# Designing a minibinder against CsgH

The target is CsgH, a curli-like amyloid fiber formation chaperone from Rhizobiaceae.

Target sequence: MNGQTILGNSSDPRIKACGVRIGGQEMATLRPFIEGAADLNGSFALSIAKQSPGGSSTTSQKNRFSEGSLGDTQVVINRPGRVRITLVVTDDAGKTLCDLDQTIELSQPMTRI

Starting minibinder sequence: DDDDDKYNEYEMSVNYDGHYYYIKIRKYLNYAIILIDLDGKIKKFILKGFDPYEFFSYNDNPEKFIEKIKKLFQ

All structures and binding effects here are computational predictions, with no experimental measurements behind them.

## Trial 1: Y16M, F56Y, N59S

Mutating the binder with Y16M, F56Y and N59S is predicted to be deleterious. The positions lie in strand 1, helix 1 and a loop, respectively. Neither this variant nor the start docks convincingly, so contacts cannot explain the difference. The start remains the template, the best design so far, on which each new trial is built.

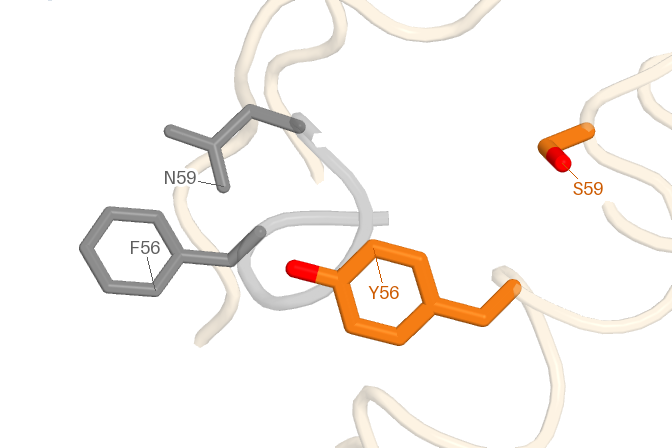
F56Y and N59S, with the template overlaid on the variant's pose and no target residue near enough to draw; close-ups show old side chains in gray, new ones in orange and target residues in blue. Each close-up shows one of several predicted models, with close polar atoms joined by dashes; some don't hold up in repeat predictions, and the text doesn't count them.

## Trial 2: S13Y, Y53F, D60Q

With S13Y, Y53F and D60Q, predicted binding is weaker. Strand 1 gains an aromatic ring, helix 1 loses a hydroxyl and a loop loses a negative charge. There is still no reliable docking to tell us which matters.

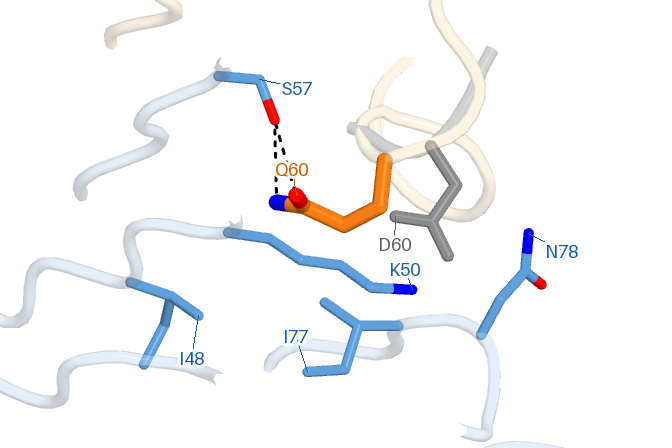
D60Q with target K50, I77 and N78.

## Trial 3: E11Q, M12D, S57A

The combination E11Q, M12D and S57A is predicted to be deleterious. It effectively moves a negative charge one step along strand 1 and removes a loop hydroxyl. The binder's placement stays uncertain, as does the cause.

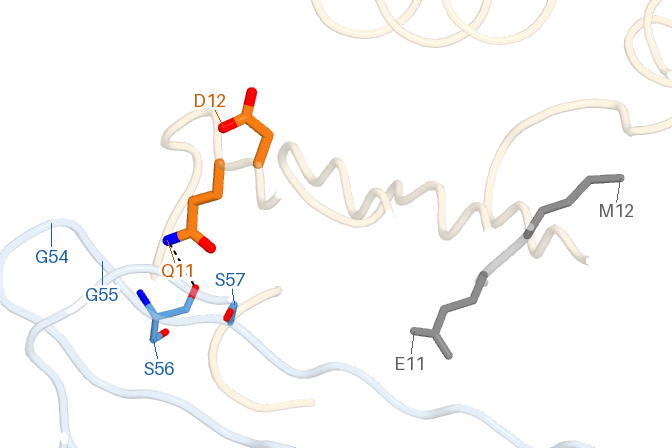
E11Q and M12D near target G54 to S57, with the template overlaid on the variant's pose.

## Trial 4: E11D, Y16F, S57A

Together, E11D, Y16F and S57A are predicted to be neutral. Shortening an acid and removing two hydroxyls are conservative changes, and they yield no well-defined complex.

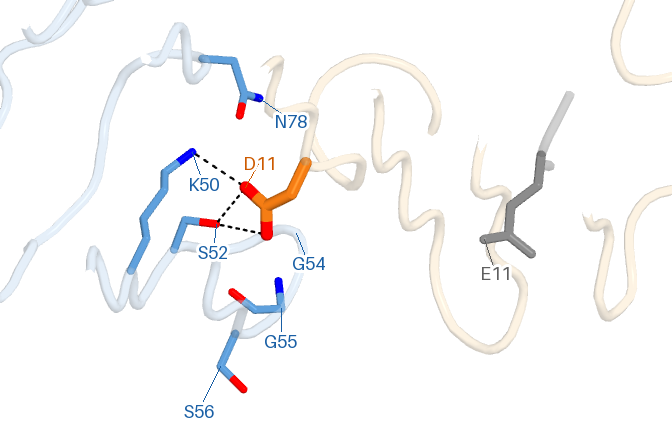
E11D near target K50, S52 and S56, with the template overlaid on the variant's pose.

## Trial 5: V14L, D17E, F56Y

V14L, D17E and F56Y leave predicted binding essentially unchanged. Each side chain, in strand 1, a loop and helix 1, grows a little while keeping much of its character. The docking remains unresolved.

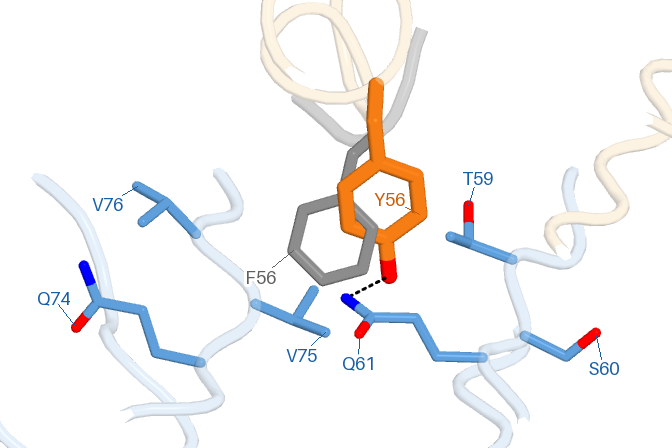
F56Y with target T59, Q61 and V75.

## Trial 6: F56L

On its own, F56L is predicted to be neutral. It trades an aromatic ring in helix 1 for a smaller aliphatic group, but without a dependable pose this says little about the position. The start is still the template.

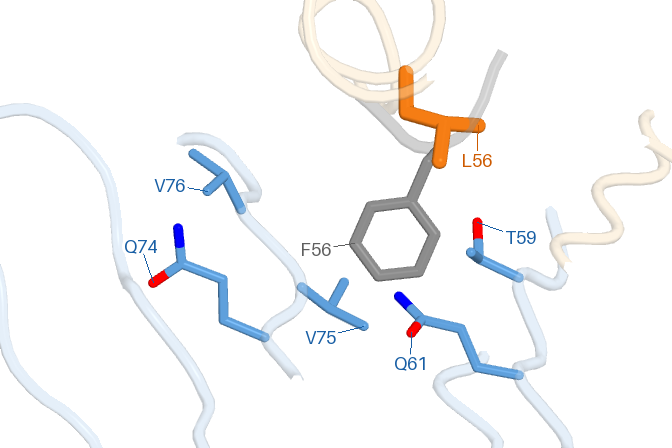
F56L with target T59, Q61 and V75.

## Trial 7: N8D, M12V, N59A

Predicted binding is stronger with N8D, M12V and N59A, and this variant becomes the template. A credible complex now appears, with the binder's strand 1 paired against a target strand. Binder D8 hydrogen-bonds to target N63, while V12 and the loop residue A59 both rest against target T59.

Valine favors β structure and may help the pairing, and aspartate could suit the neighborhood of target K62 and R64. The three arrive together, however, so none can take the credit.

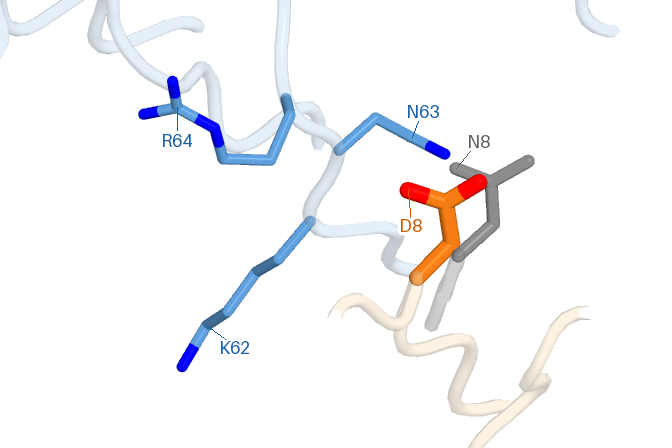
N8D with target K62, N63 and R64.

## Trial 8: N15Q

N15Q is predicted to be strongly deleterious. In the template, binder N15 forms a main-chain hydrogen bond with target S56; with glutamine, the whole docking becomes unreliable. Glutamine has the same backbone groups, so that contact does not explain why one extra methylene costs so much.

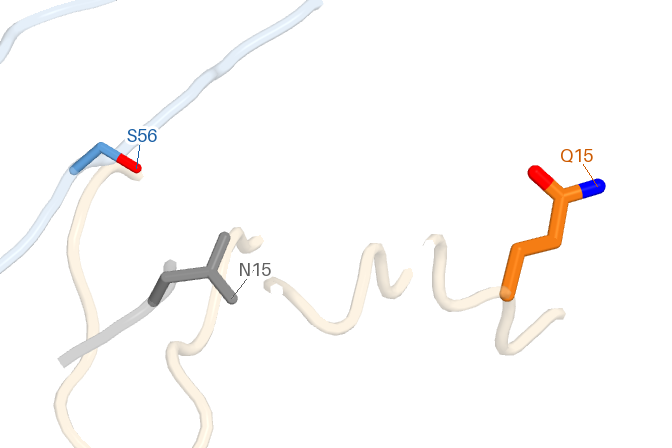
N15Q beside target S56, with the variant overlaid on the template's pose.

## Trial 9: V12H, Y53H, D60S

Predicted binding is about the same after V12H, Y53H and D60S, and the template stays. Binder H12 replaces valine's packing with hydrogen bonds to target T59 and the backbone of T58. H53 gives up the tyrosine's hydrogen bond and packing with target Q74, and binder A59 leaves target T59.

Binder S60 still touches target I77, but loses the aspartate's salt bridge to K50 and hydrogen bonds to N78. The gains at position 12 may offset these losses, so the result does not establish that D60 is dispensable.

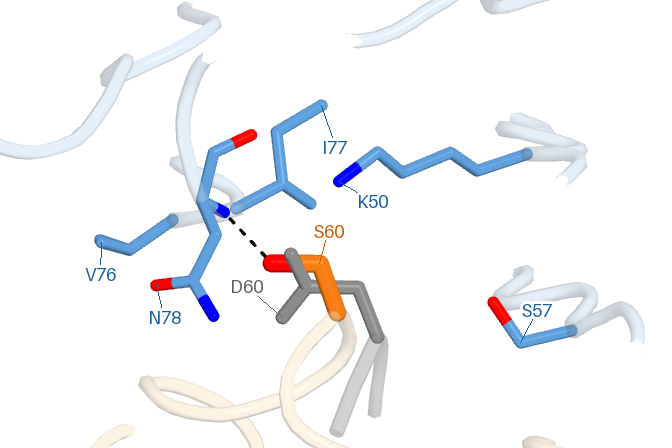
D60S with target K50, I77 and N78.

## Trial 10: K6E, D8N, S57F

With K6E, D8N and S57F, predicted binding is much weaker, and the complex is no longer well defined. In the template, binder K6 has no stable partner, D8 hydrogen-bonds to target N63, and S57 only grazes target V76. Removing the charge at position 8 or forcing a large ring into the loop at 57 could be responsible, but the mutations cannot be separated.

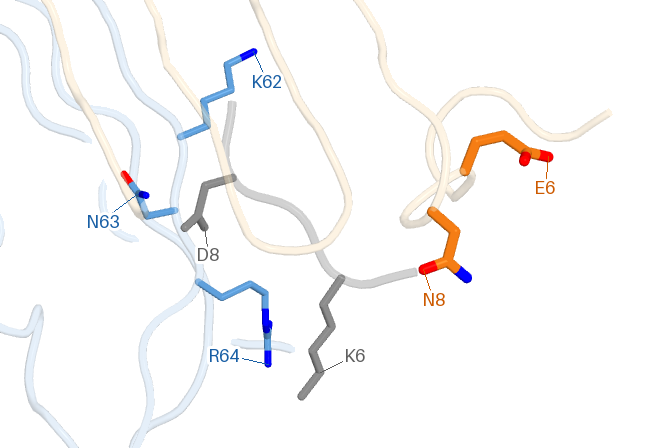
D8N and K6E near target K62, N63 and R64, with the variant overlaid on the template's pose.

## Trial 11: E9P

E9P is predicted to be highly deleterious. Binder E9 pairs through its backbone with target K62, and the proline variant has no trustworthy placement. Proline lacks an amide hydrogen and fits poorly into regular β structure, so it probably disrupts the strand pairing.

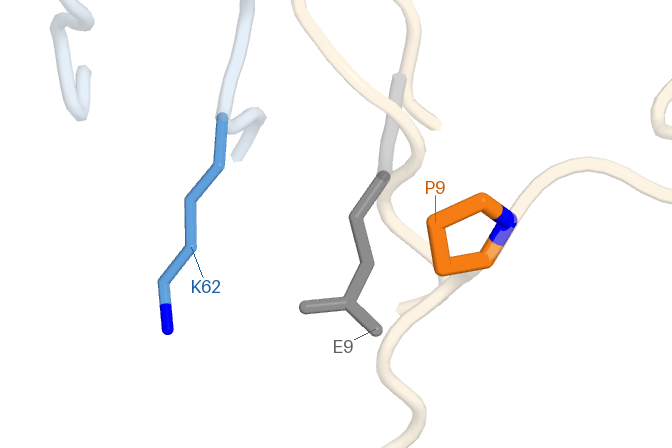
E9P beside target K62, with the variant overlaid on the template's pose.

## Trial 12: P62Y

P62Y makes predicted binding much stronger and is carried into the template. The proline, in the binder's helix 2, makes no lasting contact with the target. Tyrosine lies against target G55 and S56, hydrogen-bonding to their backbone and to S52. Glycine leaves the main chain exposed, which plausibly suits a flat ring with a polar tip.

Elsewhere, binder Y53 gains a hydrogen bond to target Q61. Binder E11 loses one to target S60, though their backbones stay paired, and binder A59 loses contact with target T59.

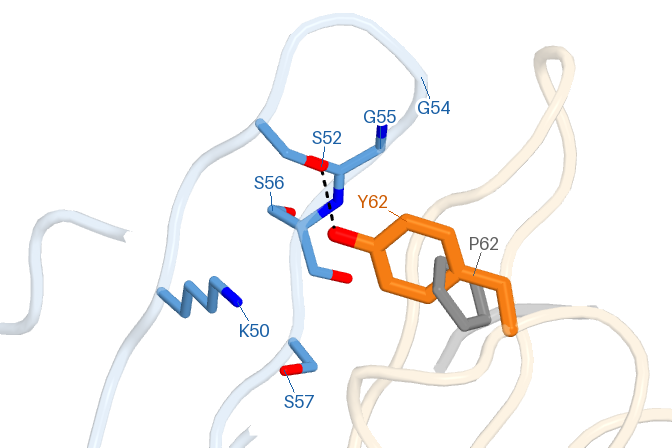
P62Y with target S52, G55 and S56.

## Trial 13: E11S, S13N, F56S

Predicted binding is weaker with E11S, S13N and F56S. Binder positions 11 and 13 keep their main-chain bonds to target S60 and T58. The clearer change is at binder position 56, where phenylalanine covers target T59, Q61 and V75 but serine only brushes the surface. Binder Y10 also loses its hydrogen bond to target N63. Reduced nonpolar packing is a likely contributor, though it is not tested alone.

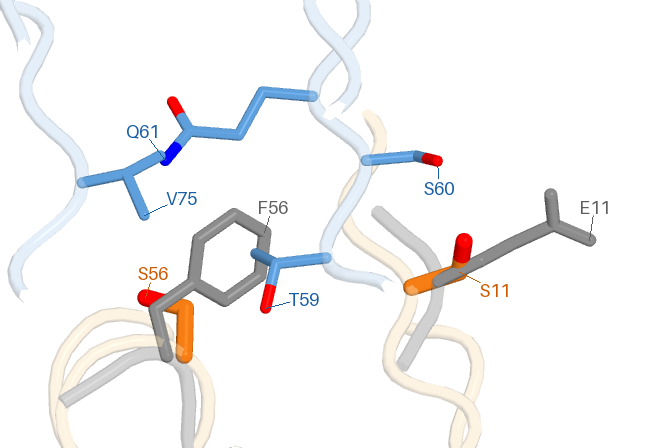
F56S and E11S with target T59, S60, Q61 and V75.

## Trial 14: K6E, N15K, F56L

The set K6E, N15K and F56L is predicted to be beneficial, and all three enter the template. Binder E6 forms a salt bridge with target R64, where lysine had no steady partner. K15 preserves the backbone bond to target S56, while L56 keeps only target Q61 of the phenylalanine's contacts.

Nearby, binder Y53 settles against target T73 and Q74, and binder S57 hydrogen-bonds to the backbone of target V76. Binder A59 loses a backbone hydrogen bond to target S57. The salt bridge is an appealing explanation, but K6E is not isolated, and it also appears in the unfavorable combination of trial 10.

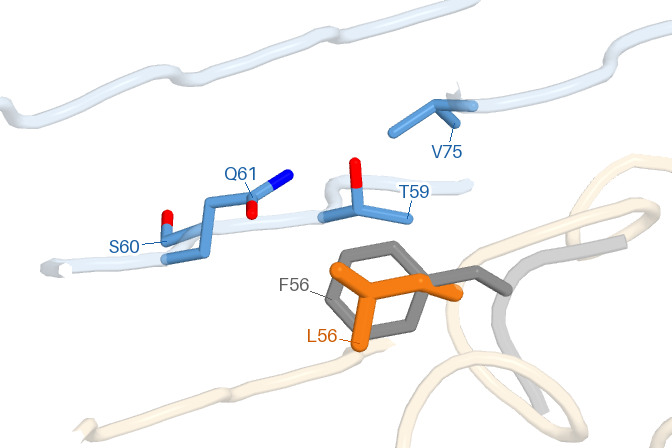
F56L with target T59, Q61 and V75.

## Trial 15: V12F

With V12F, predicted binding is far weaker. The ring contacts target T59 just as valine does, but the surroundings shift. Binder Y10 loses packing with target N63, and Y53 loses its hydrogen bond to target Q61 and its contact with T73. New contacts from binder E6 to target R64 and from D8 to target N63 apparently do not compensate.

Phenylalanine may be too bulky here. The smaller, hydrogen-bonding histidine ring is tolerated in trial 9, albeit alongside other mutations.

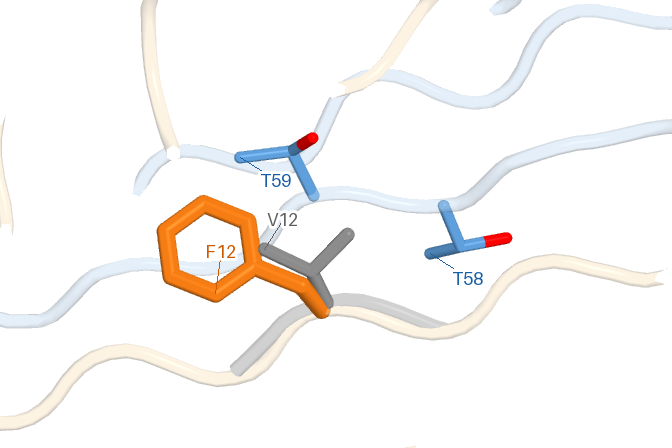
V12F with target T58 and T59.

## Trial 16: K15H

K15H is predicted to be severely deleterious. The template's K15 pairs with the backbone of target S56, whereas the histidine variant cannot be placed with confidence. Position 15 thus accommodates asparagine and lysine but not glutamine or histidine in the backgrounds tried, a pattern the contacts leave unexplained.

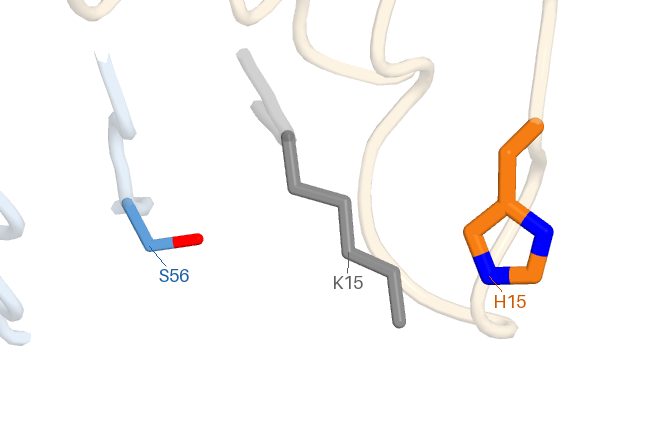
K15H beside target S56, with the variant overlaid on the template's pose.

## Trial 17: E6K, V12I, I46K

E6K, V12I and I46K together give weaker predicted binding. Binder K6 puts a positive charge near target R64 in place of the salt bridge. I12 still meets target T59, and position 46, in strand 4, has no consistent target contact either way.

Binder L56 shifts from target Q61 to T59, Y53 leaves target T73, and binder S57 loses its hydrogen bond to target V76. Charge repulsion is a plausible cause, but the other two mutations may contribute. The template is kept.

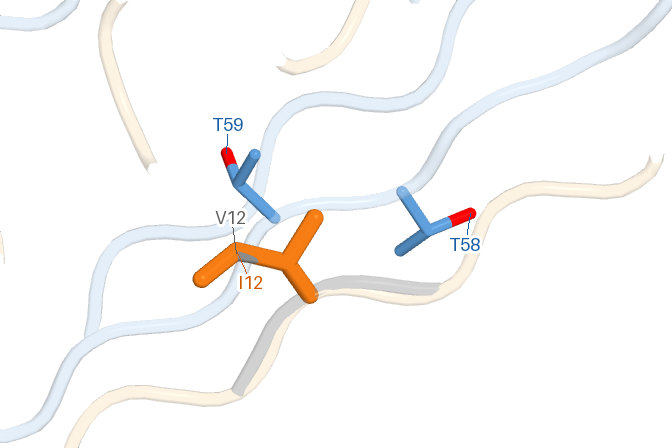
V12I with target T58 and T59.

## The final design

The best design comes from trial 14 and carries K6E, N8D, M12V, N15K, F56L, N59A and P62Y. Its predicted binding is much stronger than the start's, with a confidently modelled interface.

Final sequence: DDDDDEYDEYEVSVKYDGHYYYIKIRKYLNYAIILIDLDGKIKKFILKGFDPYEFLSYADNYEKFIEKIKKLFQ

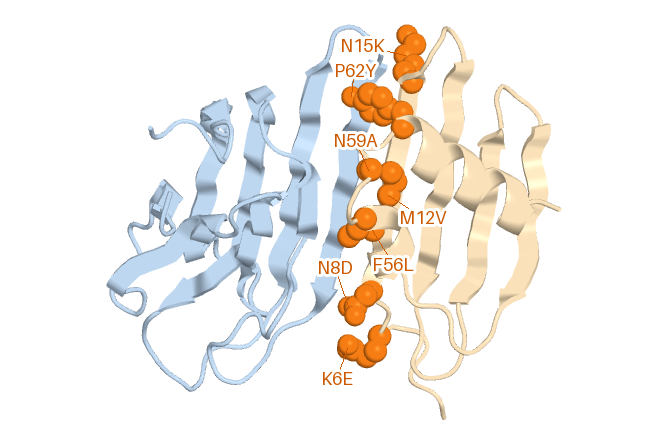
The final complex, with the target in pale blue, the binder in pale orange and side chains that differ from the start as orange spheres.

## What CsgH wants from a binder

The predictions favor a paired β strand, with binder positions 9, 11, 13 and 15 bonding through their backbones to target K62, S60, T58 and S56. The intervening side chains supply packing: binder Y10 on target Q61 and N63, V12 on T59, and V14 on S57. At one end, acidic residues at binder positions 6 and 8 appear to suit target R64 and N63, although the evidence comes from combined mutations.

The best-supported gain is tyrosine at binder position 62, covering target G55 and S56 and hydrogen-bonding to S52. The models also favor a hydrophobic residue at 56 against target Q61, alongside binder Y53. The following loop completes the interface, with binder S57 and Y58 at target V76, and D60 at target K50 and N78, though none is tested alone.

The predictions argue against proline at binder position 9, phenylalanine at 12, and glutamine or histidine at 15. More tentatively, they disfavor serine at 56 and a positive charge facing target R64.